Researcher: The target is the toxin RelG from Actinomycetota, possibly one domain of it. The site is a mostly helical surface with an adjoining strand and loops, and the binder is a nanobody.

Target sequence: MGYTVRFTSTARRDLHKLPPRVLSAVIEFAFGDLAHEPHRVGKPLRRELTGLYSARRGPYRLLYRIDQGRSLVLIQRVDQIASR

Starting nanobody: ELQLVESGGGLVQAGGSLTVSCAASGFTIRNYLMHWSRQAPGKERELVATILTDGMTIYADTVKGRFTISRDNAKNTLYLQMNSLKPEDTAMYYCARLDPGRGGKYYWGQGTQVTVSG

Modeller: The structures and binding outcomes here all come from prediction, with none measured. Numbering is sequential along each chain and follows no antibody scheme.

Researcher: Binder L33, in CDR1, rests against target F31. L33F would impair recognition of the target. True?

Modeller: True, predicted recognition is severely impaired. The variant has no reliable pose, so I can only infer that a phenyl ring is too bulky beside F31. L33 stays.

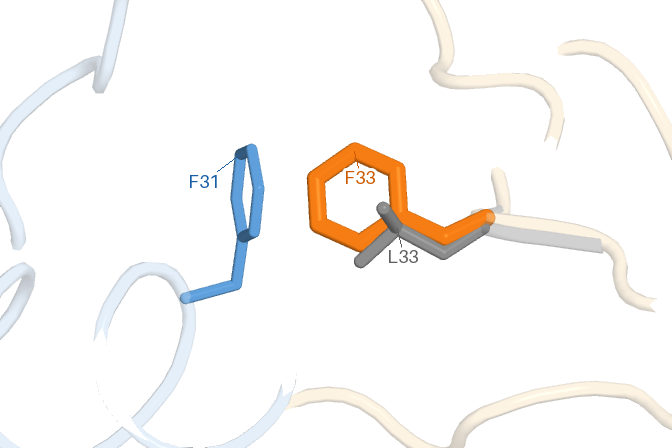
L33F overlaid on the earlier design's pose near target F31, with the old side chain gray, the new one orange and target residues blue. Throughout, dashed lines are the polar contacts of just the one model drawn; a bond that most other predictions lack is treated as absent in the text.

Researcher: G104, in CDR3, makes no consistent target contact. If the binder carried G104A, would binding get stronger?

Modeller: Yes, it is predicted to get much stronger. A104 lies against target E28. Its methyl group probably fills a small gap, and alanine may also stiffen the loop. This becomes the best design so far.

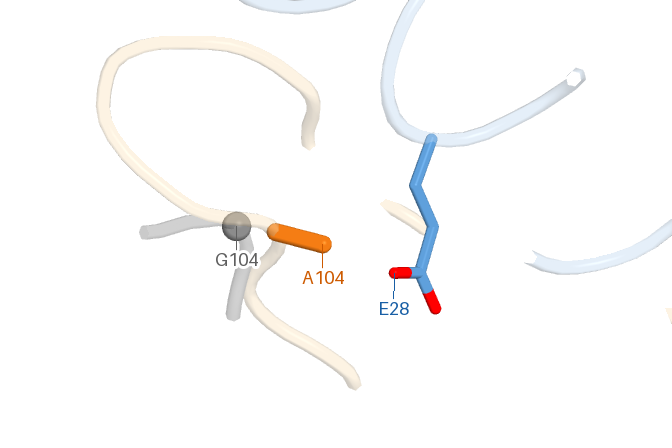
G104A beside target E28.

Researcher: Binder I58, in CDR2, contacts target L15, H16 and L23. Does I58N weaken or strengthen the association?

Modeller: It greatly weakens the predicted association. No dependable pose emerges, plausibly because a polar amide is a poor partner for the target's leucines. I58 stays.

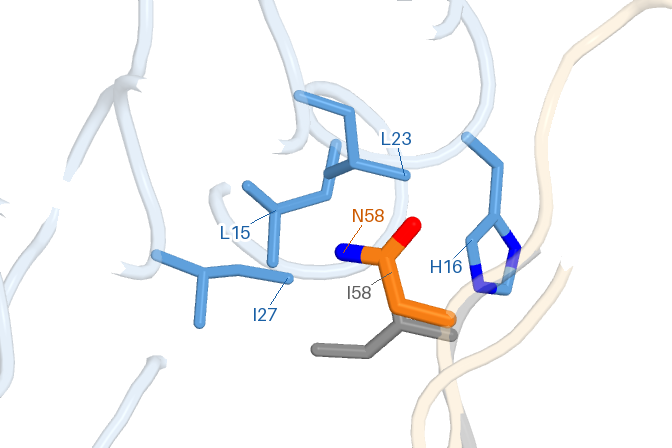
I58N overlaid on the earlier design's pose, with target L15, H16, L23 and I27.

Researcher: Its neighbour Y59 only grazes target L15, H16 and L23. Is the Y59S variant worse at binding than the best design so far?

Modeller: No, it's predicted to be better. Serine brushes H16 and L23, while binder T50 loses its contact with target I27. These contacts don't explain the gain, though shedding a bulky ring may help CDR2 settle. Y59S is carried forward.

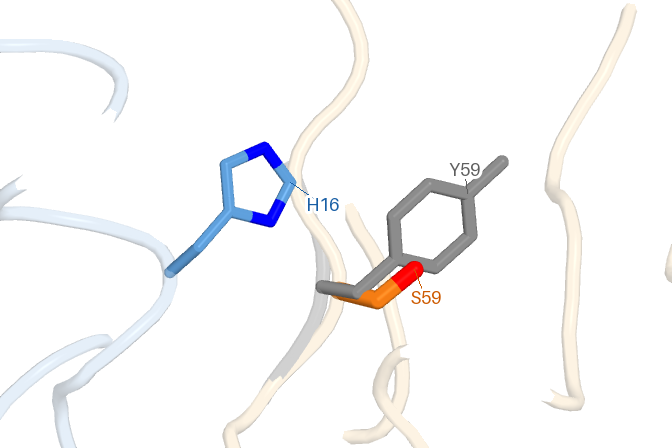
Y59S near target H16.

Researcher: Binder A104 sits against target E28. Evaluate the effect of A104L on affinity.

Modeller: Predicted affinity decreases. Leucine reaches target F31 and G32 as well as E28, but its bulk may crowd the loop against the helix. Extra contacts need not mean a better fit, and A104 stays.

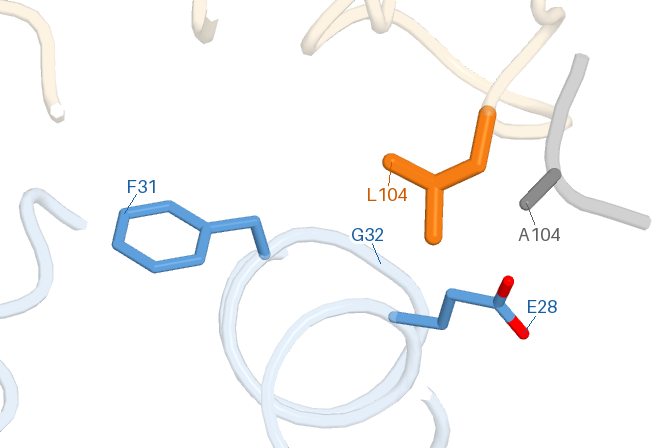
A104L with target E28, F31 and G32.

Researcher: Y106, in CDR3, leans on target E28 and hydrogen-bonds to it. Y106N would impair recognition. True?

Modeller: True, modelled recognition falls sharply. Asparagine hardly reaches E28, probably being too short to replace tyrosine. A new backbone hydrogen bond between binder G101 and target F31 doesn't compensate, so Y106 stays.

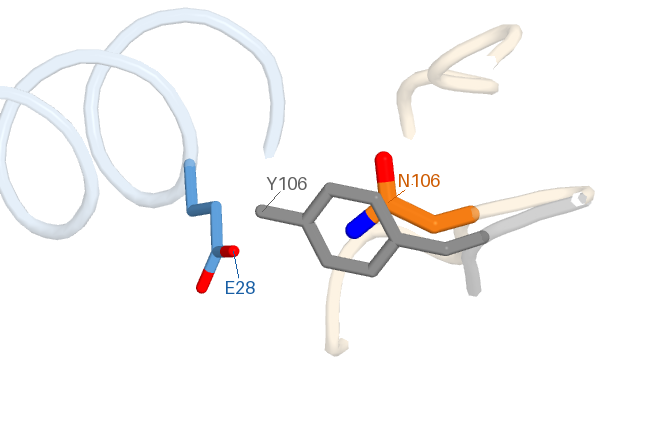
Y106N beside target E28.

Researcher: Back to binder A104 and its contact with target E28. With A104Y, would binding get stronger?

Modeller: No, it is expected to weaken instead. Tyrosine still meets E28, binder G101 gains a backbone hydrogen bond with target F31, and binder R102 forms a salt bridge with target E37. Those gains don't account for the decline, but together with leucine the result suggests limited room. Alanine remains.

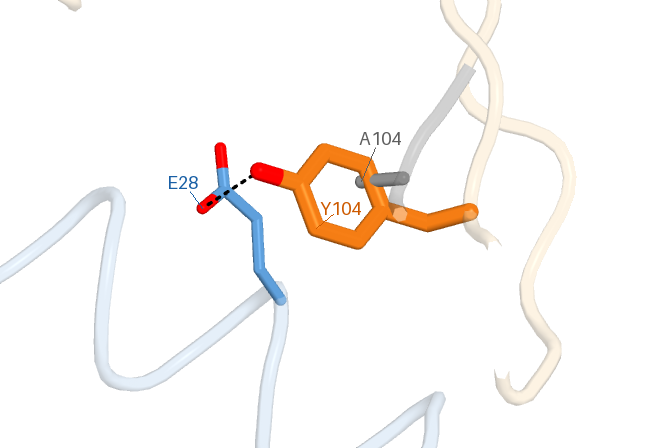
A104Y beside target E28.

Researcher: G101, in CDR3, skims target F31 and G32. Does G101Q weaken or strengthen the association?

Modeller: Neither, in the prediction. Glutamine makes only a glancing contact with target H36, so it seems to add little at the interface's edge. G101 is kept.

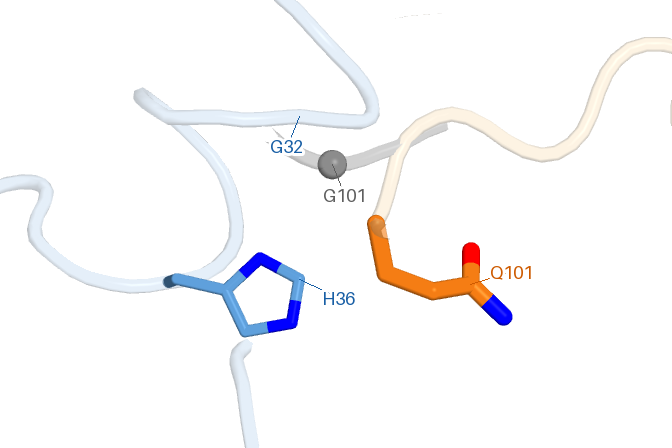
G101Q with target G32 and H36.

Researcher: M56, in CDR2, lies against target F7 and R12. Is the M56Q variant worse at binding than the best design so far?

Modeller: No, their predicted binding is comparable. Glutamine loses F7 but stays against R12 and hydrogen-bonds to it, perhaps an even trade. M56 stays.

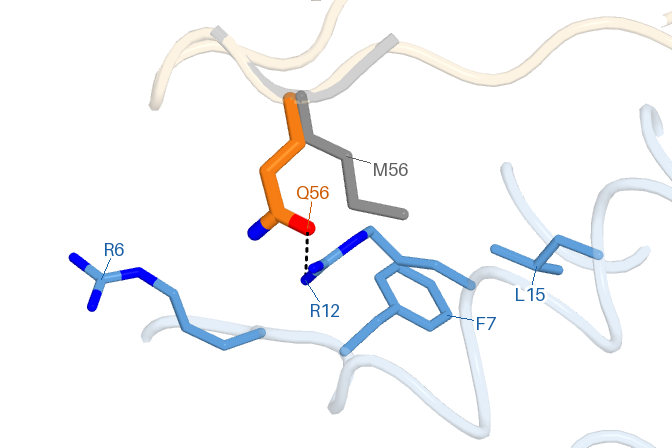
M56Q with target R6, F7, R12 and L15.

Researcher: Binder S59 lightly touches target H16 and L23. Evaluate the effect of S59N on affinity.

Modeller: There is no discernible effect on computed affinity. Asparagine grazes target L15, H16 and L23, and binder K64 loses its contact with H16. Either small polar residue seems acceptable here, and serine is retained.

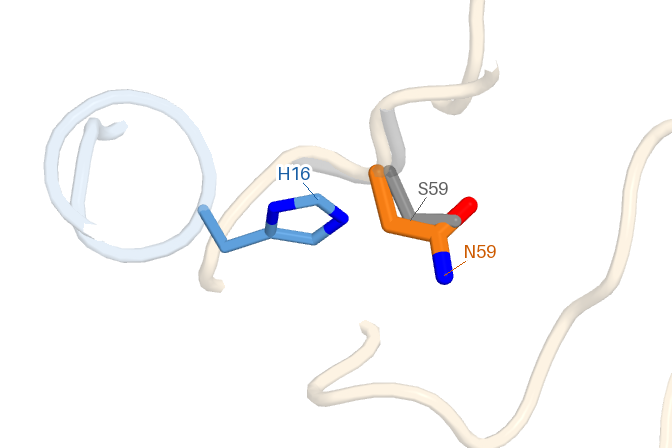
S59N near target H16.

Researcher: Binder L33 still contacts target F31. The mutation L33I would impair recognition. True?

Modeller: Not true; recognition is predicted to improve. Isoleucine keeps F31 and also meets target I27. It has leucine's size but branches nearer the backbone, which may suit this hydrophobic helix face. L33I joins G104A and Y59S in the best design so far.

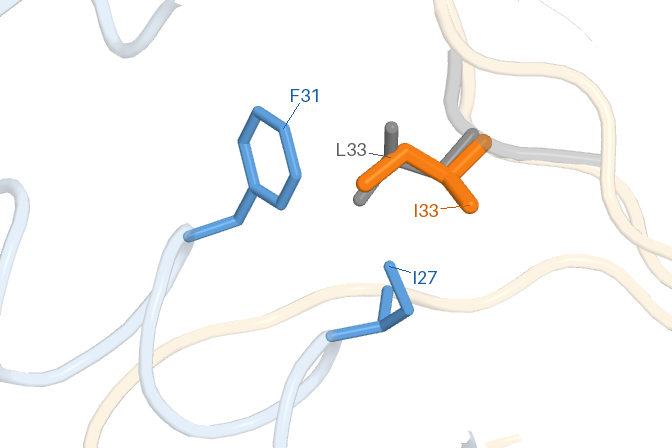
L33I with target I27 and F31.

Researcher: P100, in CDR3, also rests on target F31. If the binder carried P100M, would binding get stronger?

Modeller: No, predicted binding stays about the same. Methionine touches target E28 and F31, binder T50 regains target I27, and binder S59 makes a backbone hydrogen bond to target H16. Those gains may be offset by losing proline's rigidity. P100 stays.

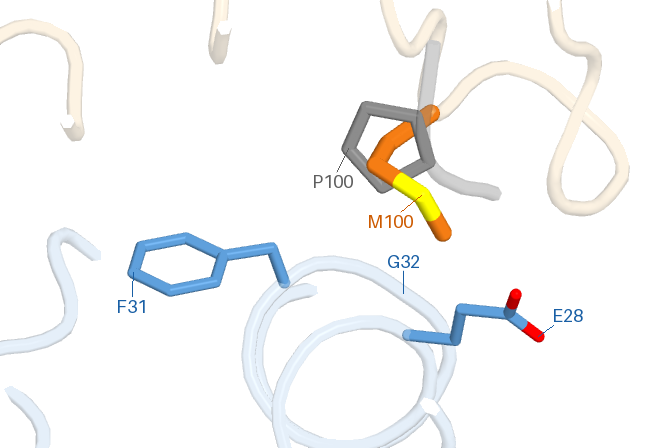
P100M with target E28, F31 and G32.

Researcher: Binder Y106 has both close packing and a hydrogen bond with target E28. Does Y106H weaken or strengthen the association?

Modeller: It greatly weakens the modelled association. Histidine keeps a hydrogen bond to E28 but loses the packing, and binder I33 loses target I27. As with asparagine, tyrosine's reach and broad ring appear to be what is missing. Y106 is kept.

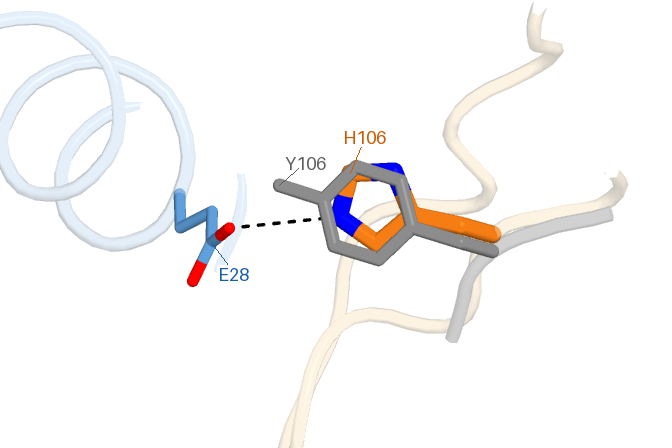
Y106H beside target E28.

Researcher: Binder I33 nestles against target I27 and F31. Is the I33Q variant worse at binding than the best design so far?

Modeller: Yes, it's predicted to be far worse. Glutamine keeps only F31, while binder P100 loses F31 and binder D61 loses target K17. A polar amide probably unsettles this hydrophobic cluster. I33 stays.

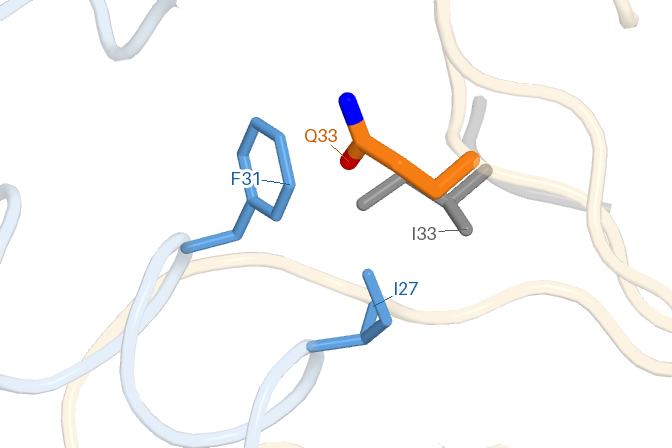
I33Q with target I27 and F31.

Researcher: Binder M56 spans target F7 and R12. Evaluate the effect of M56A on affinity.

Modeller: Expected affinity shows no discernible change. Alanine keeps R12 but not F7, and binder S59 gains a backbone hydrogen bond to target H16. As with glutamine, this position's contact with F7 looks dispensable. M56 remains.

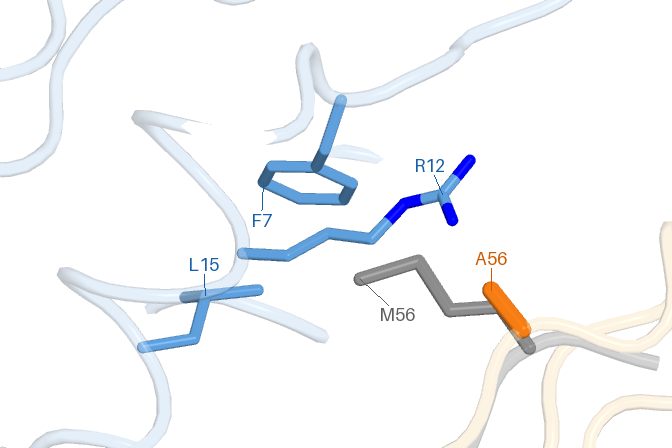
M56A with target F7, R12 and L15.

Researcher: Take the same methionine, against target F7 and R12. M56W would impair recognition. True?

Modeller: True, predicted recognition is impaired. Tryptophan keeps both contacts and adds target L15, but binder D61 loses target K17. Since the smaller replacements are tolerated, the large ring may be nudging the binder out of place. M56 stays.

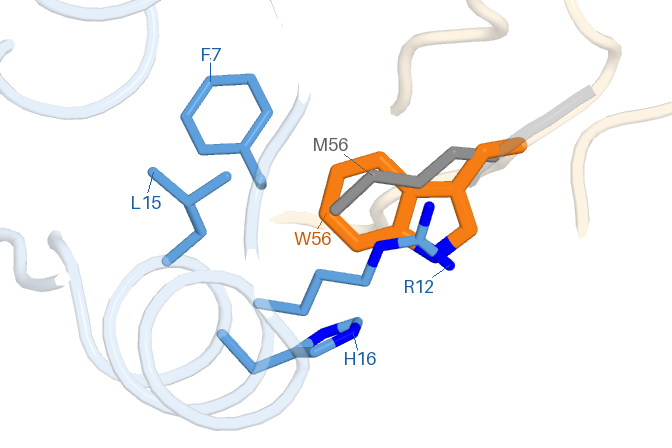
M56W with target F7, R12, L15 and H16.

Researcher: Binder S59 now brushes target L15, H16 and L23. With S59Y, restoring the starting residue, would binding get stronger?

Modeller: No, it is predicted to weaken instead. Tyrosine settles against H16, and binder H35 and T50 gain target I27, but binder I33 loses I27 and binder L52 loses target F7. The ring may shift the interface unfavorably, consistent with the earlier comparison of these residues. S59 is kept.

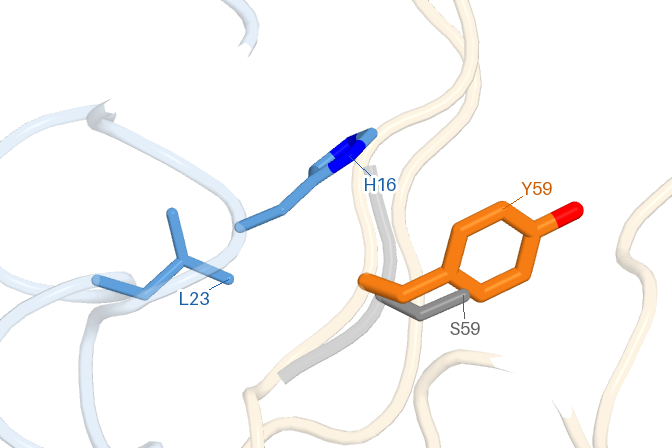
S59Y with target H16 and L23.

Researcher: Which design is best overall?

Modeller: The variant carrying L33I, Y59S and G104A. It is predicted to bind far better than the start, and its interface is modelled with confidence.

Final sequence: ELQLVESGGGLVQAGGSLTVSCAASGFTIRNYIMHWSRQAPGKERELVATILTDGMTISADTVKGRFTISRDNAKNTLYLQMNSLKPEDTAMYYCARLDPGRGAKYYWGQGTQVTVSG

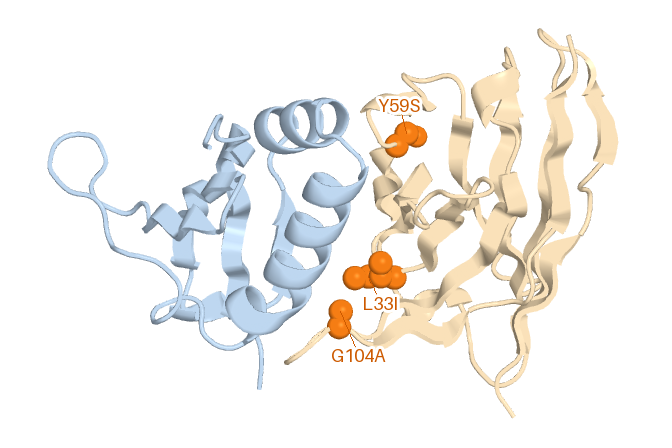
The final complex, with the target pale blue, the binder pale orange and the side chains that differ from the start as orange spheres.

Researcher: What does this target want from a binder?

Modeller: The predictions favor well-fitted aliphatic side chains on its hydrophobic patches: isoleucine at binder position 33 against target I27 and F31, and at 58 against target L15, H16 and L23. At target E28, they favor tyrosine at binder 106, for packing plus a hydrogen bond, and a small alanine at 104. Binder 59 does best with a small polar residue, while 56, 100 and 101 tolerate some change without clear gain.

The modelled interface also has salt bridges from binder D54 to target R6 and binder R102 to target E37, along with framework contacts around target K17 to P20, L23 and S24. No variant tests those binder residues.

The predictions argue against polar amides at binder 33 and 58, phenylalanine at 33, shorter substitutes for Y106, leucine or tyrosine at 104, and large rings at 56 and 59, even where the added bulk touches more of the target.